# Minibinder variants against a β-strand of Pmp20

A phenylalanine, the only aromatic residue at this site, sits among the valines and lysines of a β-strand, with the chain's N-terminus and an acidic loop nearby. It belongs to the target, peroxisomal membrane associated protein 20 (Pmp20) of Schizosaccharomyces pombe.

Target sequence: MVAVGSTLPKVTLWENKPEEVVEFPSQGKFIIVGVPGAFTPPCSSQVPGYIANEKQFAAKGISGIYVVAVNDVFVTKAWKKSFDGGEQSGVHFVADWNGEFTKAFDAGFDASGLLGPLRSKRYAAVVENGKVVKVFIENEVTDVDISSADKVLSSL

Starting minibinder, 114 residues: MRIYIEVEITDPKTGEEWFYYLQLFSPERLEELLKELMQRIKKRGVDKITVIVRADDPEKARELAELIVRIFKELGFTNIRVEIRGNEIVVLAELGSDPEELIRKAEELVRKAE

The predicted pose of the binder on its target:
Amino acid sequence: MVAVGSTLPKVTLWENKPEEVVEFPSQGKFIIVGVPGAFTPPCSSQVPGYIANEKQFAAKGISGIYVVAVNDVFVTKAWKKSFDGGEQSGVHFVADWNGEFTKAFDAGFDASGLLGPLRSKRYAAVVENGKVVKVFIENEVTDVDISSADKVLSSL
Amino acid sequence: MRIYIEVEITDPKTGEEWFYYLQLFSPERLEELLKELMQRIKKRGVDKITVIVRADDPEKARELAELIVRIFKELGFTNIRVEIRGNEIVVLAELGSDPEELIRKAEELVRKAE
Repeated sequence: MVAVGSTLPKVTLWENKPEEVVEFPSQGKFIIVGVPGAFTPPCSSQVPGYIANEKQFAAKGISGIYVVAVNDVFVTKAWKKSFDGGEQSGVHFVADWNGEFTKAFDAGFDASGLLGPLRSKRYAAVVENGKVVKVFIENEVTDVDISSADKVLSSL
Repeated sequence: MRIYIEVEITDPKTGEEWFYYLQLFSPERLEELLKELMQRIKKRGVDKITVIVRADDPEKARELAELIVRIFKELGFTNIRVEIRGNEIVVLAELGSDPEELIRKAEELVRKAE
């Protein structure tokens, strides 16, 4: 289970293209949204709320929102484009293609029956000055409830 | 039955507040979850914890409160206070704390839930 009070794993992540590495801010407040897989119906129902509420999150001091999936960067880029306003959105669609970040963040589960051997649980984490300060974890990976944009925003 | 859990943790060294927000379908899952959380929290030297549990059935809230108290006692907490308001349960557990401060905090959290 993702641990509050801990720092983030130092594991390489990608966005947009294979040579582009994600750099998480060392200061300020941002959100990581872990999802079981790009293009799946529950994940695709969750993400529009984060896109639609970017300004409201910014008003609460959130400098960035990072959606992390155990997919390659070509998949996560295409997924971002698939949403209304996705291309123009400041939301980062982040590829954890080998699952190393997800495993090190203690957020993985075995999805061999549907998606693949390692996928991310559904969670949201608020990170402040490099430290995890809030964690929202769904009991079932198919549920979008406490990790929805509205629920996370209301906690800030 | 849906069970929503908010866990508030205070770092005793810095005063920083950390939060888990969790959703569960069964009391069995609650026991597993609280045991896992408490193990991690104890390893960090945390001696204060507040758990707010909301159930969608107020009669079930009393049963959940008894379960939560049993779990905390098994985990070695000795100063356990429980406040129940409708379907919401606030459990405060501290080691070596002032009992009057614990009561005051529990009363404050109940007022906030109104």

Nothing here was measured; structures and outcomes alike were computed. In the starting model, the binder's second strand paired with the target's strand, binder F19 and Y21 making backbone hydrogen bonds along target V133, V135 and I137. The binder's first helix lay over target M1.

## Candidate 1: Y21I/R29Y/R44N

Binder Y21 rested against target K134 and F136. In the first helix, R29 only grazed target N139, and R44 target V4, G5 and S6. These swaps, applied to the start, yielded a far looser predicted binder with no reliable pose, and were dropped. Losing the ring at 21 may have hurt, but the arginines went with it.

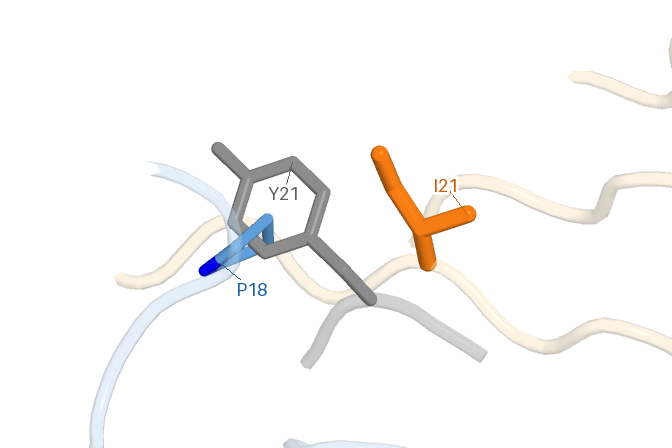
Y21I near target P18, with the earlier binder superposed on the new pose (old side chain gray, new orange, target residues blue). Each close-up shows one of several predicted models, with close polar atoms joined by dashes; some don't hold up in repeat predictions, and the text doesn't count them.

## Candidate 2: Y4F/Y20M/E36F

Y4, on the binder's first strand, hydrogen-bonded to target D145 and touched I146. Binder Y20 lay against target M1, V4 and V135 and hydrogen-bonded to the backbone of V2 and V4, while binder E36 brushed M1. As modelled, the combination appeared to impair binding severely, and the start stood. No trustworthy pose emerged. Both tyrosine hydroxyls were gone, a plausible cost that this candidate did not isolate.

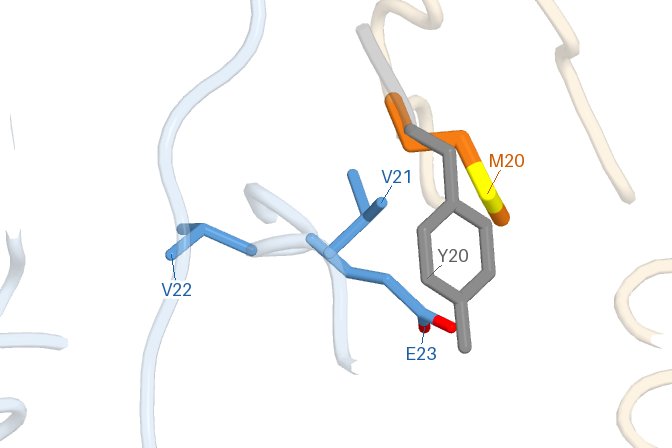
Y20M with target V21, V22 and E23, the earlier binder overlaid on the new pose.

## Candidate 3: Y21F/Q23Y

On the pairing strand, binder Y21 met target K134 and F136, and binder Q23 met target I146. The swaps rendered the binder far less potent in predicted binding and were not kept. Its placement was uncertain, so crowding by the larger residue at 23 is only a guess.

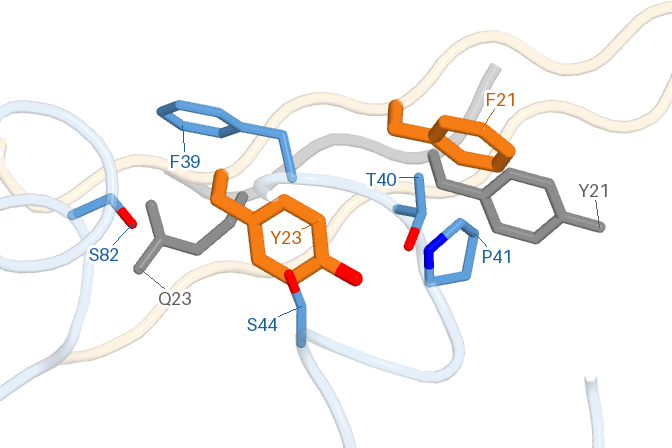
Y21F/Q23Y with target F39, T40, P41, S44 and S82, the earlier binder overlaid on the new pose.

## Candidate 4: E17V/F19H/Y21F

Binder E17 scarcely reached target V133. Binder F19 leaned on target K134, and Y21 on K134 and F136. These swaps made the design bind slightly better in the prediction, and it became the best design so far.

V17 remained peripheral, H19 kept its predecessor's contacts, and F21 additionally reached target I146, with the backbone pairing intact. A ring without a hydroxyl may suit that nonpolar patch, although the gain cannot be assigned to one swap, and F21 had not been enough in candidate 3.

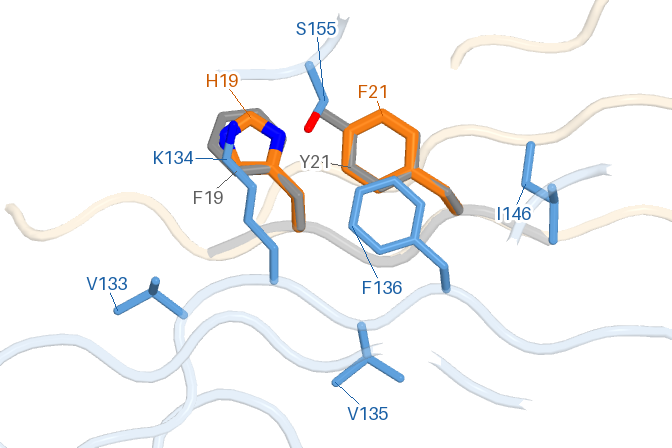
Y21F and F19H with target V133, K134, V135, F136, I146 and S155.

## Candidate 5: H19F/F21Y/L37D

Binder H19 and F21, beside target K134, reverted to their starting residues, and helix residue L37, which touched target M1, became aspartate. This yielded a far looser predicted binder than candidate 4, without a dependable pose, and was set aside. A charge in place of leucine could have disturbed the helix's packing or its contact with M1.

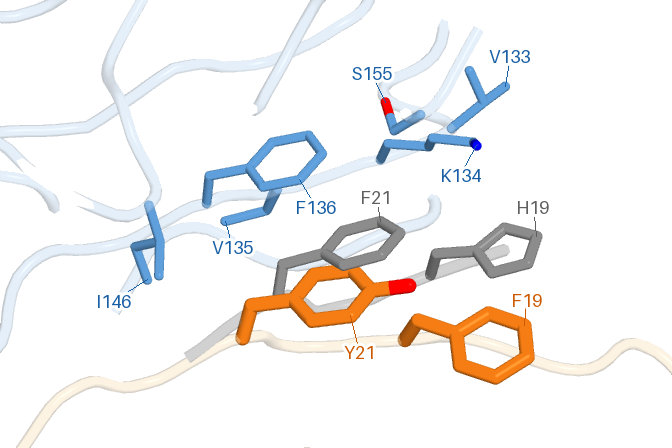
F21Y and H19F with target V133, K134, V135, F136, I146 and S155.

## Candidate 6: Y4W/H19F/F21Y

The same reversions came with a larger ring at binder Y4, the partner of target D145 and I146. In the model, this appeared to impair binding greatly, so candidate 4 stayed. The pose was unresolved, but tryptophan may have been too bulky or unable to reproduce the tyrosine's hydrogen bond.

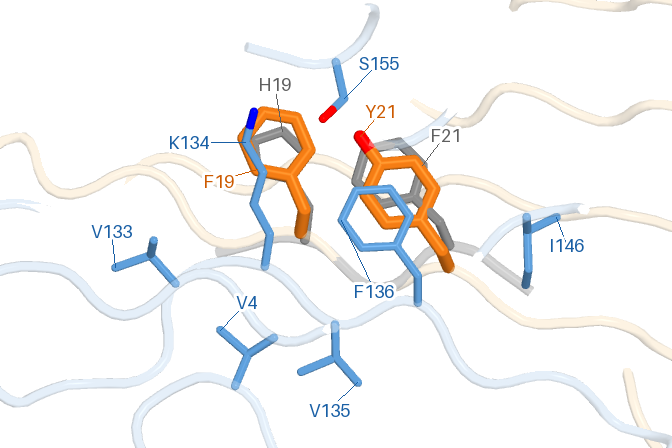
F21Y and H19F with target V4, V133, K134, V135, F136, I146 and S155.

## Candidate 7: Y4V/H19F/F21Y

Here the reversions accompanied a small, branched replacement for the tyrosine that reached target D145. The swaps rendered the binder much less potent in computed binding than candidate 4 and were discarded. There was no reliable pose to inspect. Valine lacks the hydroxyl, as did phenylalanine and tryptophan, which suggests that it matters, though position 4 was never changed alone.

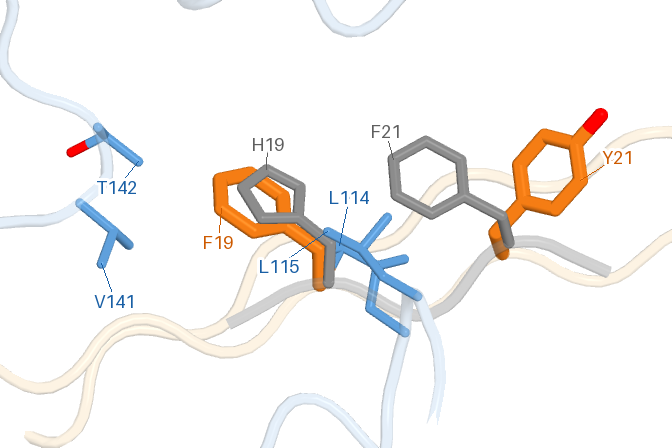
H19F and F21Y with target L114, L115, V141 and T142, the earlier binder overlaid on the new pose.

## Candidate 8: E16M/H19F/F21Y

Binder E16 formed a salt bridge with target K131. Replacing it, alongside the same reversions, made the design bind far worse in the prediction, with no credible pose, and candidate 4 remained. The lost charge pair is a reasonable suspect. However, candidates 5 to 8 all combined V17 with F19 and Y21, and that shared background could have contributed to each decline.

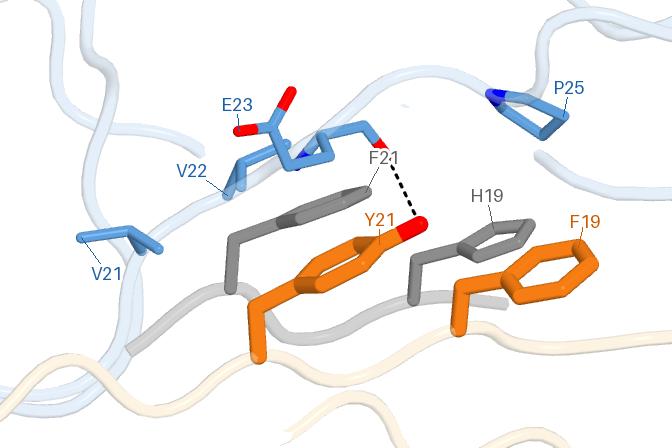
F21Y and H19F with target V21, V22, E23 and P25, the earlier binder overlaid on the new pose.

## Candidate 9: L22F

Binder L22, on the pairing strand, touched target I137. This single swap, applied to candidate 4, yielded a far tighter predicted binder and was carried forward.

F22 contacted both I137 and M1 of the target, and binder Y20 now reached I137 too. Binder L33 and L37 lost contact with M1, and R40 lost its hydrogen bond to the M1 backbone. The larger ring probably filled the hydrophobic space between the target's strand and N-terminus well enough to outweigh those losses.

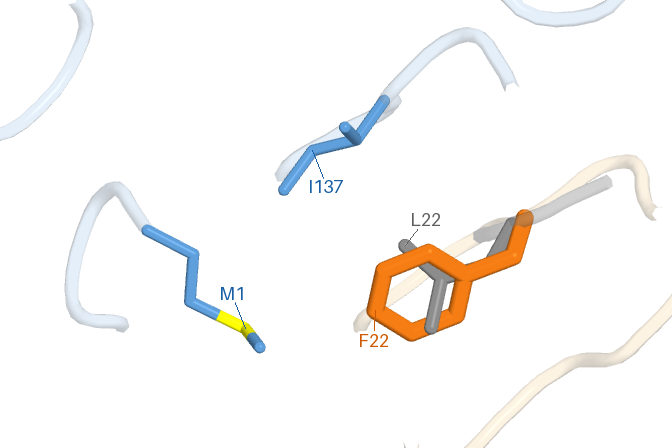
L22F with target M1 and I137.

## Candidate 10: L24V/F25D

At the end of the binder's pairing strand, L24 skimmed target N139, and loop residue F25 rested against it. As modelled, the pair appeared to enhance binding over candidate 9, giving a new best design so far.

V24 stayed marginal, whereas D25 hydrogen-bonded to N139, despite lying near the like charge of target E140. A polar partner seems to suit this loop, though neither swap was tested alone.

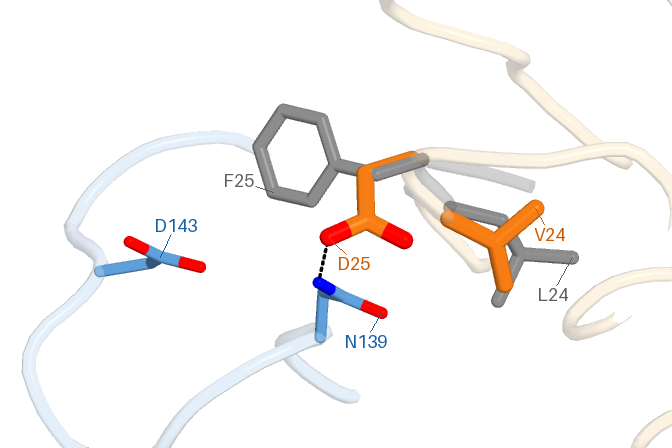
F25D and L24V with target N139 and D143.

## Candidate 11: Y4H/W18M

Binder Y4 engaged target D145 and I146, while binder W18 covered target V4, G5 and V133. The swaps rendered the binder less potent in predicted binding than candidate 10 and were not retained.

H4 kept the hydrogen bond to D145 but lost the packing, and M18 touched the same residues as the tryptophan. Binder Y20 lost its contact with target M1 and its bond to V2. Elsewhere, binder I9 met target V4, binder D11 paired with target K131, and binder E16 approached the like charge of target E128. Thinner packing may explain the net loss.

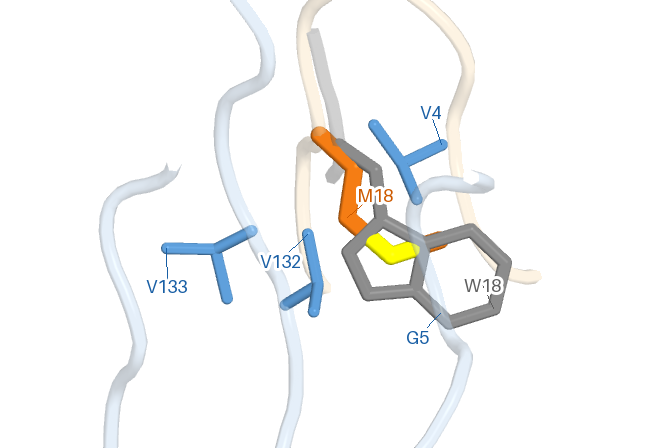
W18M with target V4, G5, V132 and V133.

## Candidate 12: F21A/Q23W/V24S

Binder F21 sat against target K134, F136 and I146, while binder Q23 and V24 only brushed the acidic loop region. These swaps made the design bind far worse in the prediction, leaving candidate 10 in place. No dependable pose was found. Removing the ring at 21 and adding bulk at 23 are both plausible causes, echoing candidates 1 and 3.

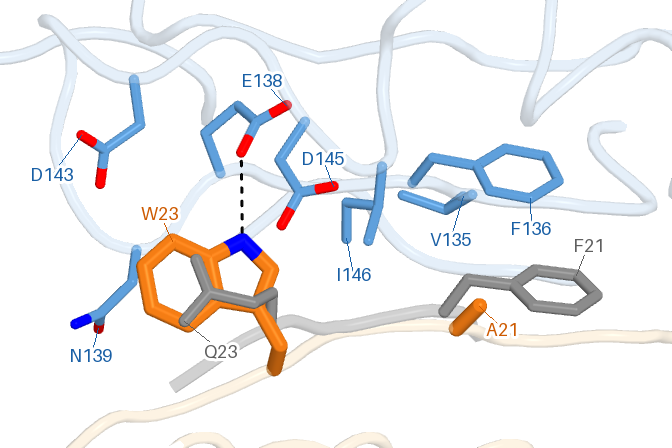
F21A and Q23W with target V135, F136, E138, N139, D143, D145 and I146.

## Candidate 13: V24N/D25F

Binder V24 lay at the fringe of target N139, to which binder D25 hydrogen-bonded. Applied to candidate 10, the swaps yielded a far looser predicted binder and were dropped. The binder adopted a different pose, with F25 against target E19 and N24 just reaching it. Earlier designs had tolerated F25, so asparagine, a poor strand former, may have compounded the loss of the hydrogen bond.

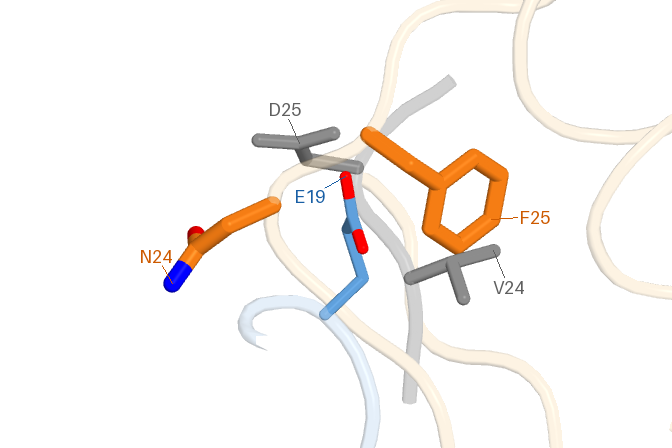
D25F and V24N with target E19, the earlier binder overlaid on the new pose.

## Candidate 14: W18I/F22W

Binder W18 lay over target V4, G5 and V133, and binder F22 bridged target M1 and I137. In the model, the swaps appeared to impair binding severely relative to candidate 10, and they were not kept.

W22 retained the same partners, but I18 shifted to target G5 and S6. Binder Y4 let go of target D145, and binder Y20 traded its backbone partner V2 for A3. Binder E16 gained contacts with target S6 and K131. Less bulk at 18, more at 22, or both may have nudged the interface out of alignment.

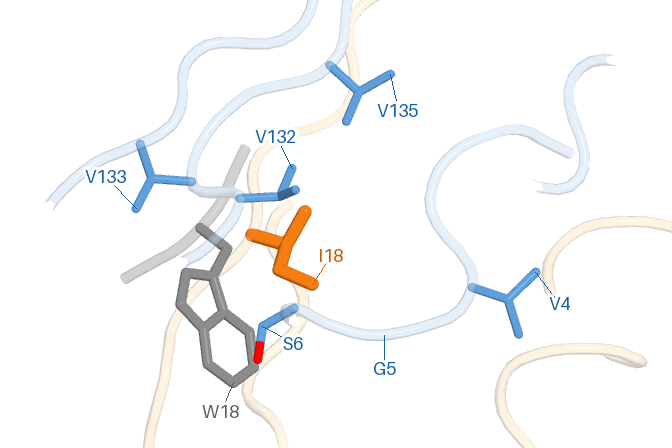
W18I with target V4, G5, S6, V132, V133 and V135.

## What the target wants from a binder

The best design overall was candidate 10, carrying E17V/F19H/Y21F/L22F/L24V/F25D. It was predicted to bind far better than the start, with a confidently modelled interface.

Final sequence: MRIYIEVEITDPKTGEVWHYFFQVDSPERLEELLKELMQRIKKRGVDKITVIVRADDPEKARELAELIVRIFKELGFTNIRVEIRGNEIVVLAELGSDPEELIRKAEELVRKAE

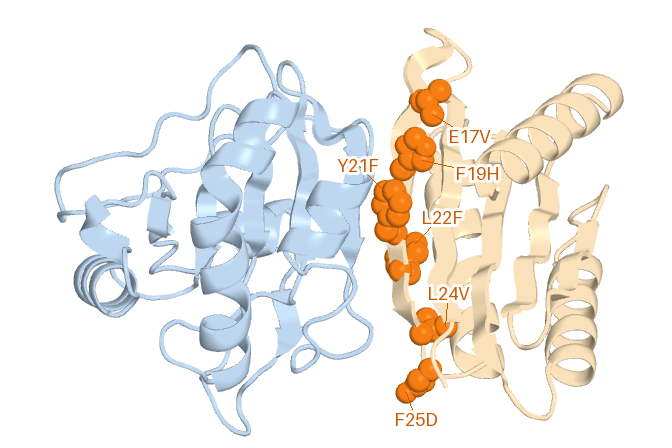
The final complex, with the target pale blue, the binder pale orange and side chains that differ from the start as orange spheres.

The predictions favor a binder strand that pairs with target V133, V135 and I137 through the backbone of positions 19 and 21, with aromatic side chains on both faces. On one face, F21 meets target K134, F136 and I146. On the other, W18, Y20 and F22 cover the target's N-terminus and adjoining strand. Phenylalanine at 22 has the clearest support, as the only swap made alone.

Around that core, the favored design supplies polar partners: Y4 and R2 for target D145, E16 for target K131, D25 and R29 for target N139, R29 also for target E140, and R40 for target D106. The predictions argue against replacing Y4, E16 or Y20, losing the rings at 18 or 21, placing a large aromatic at 23, putting serine or asparagine at 24, or charging position 37, although each of these warnings rests on swaps made in combination.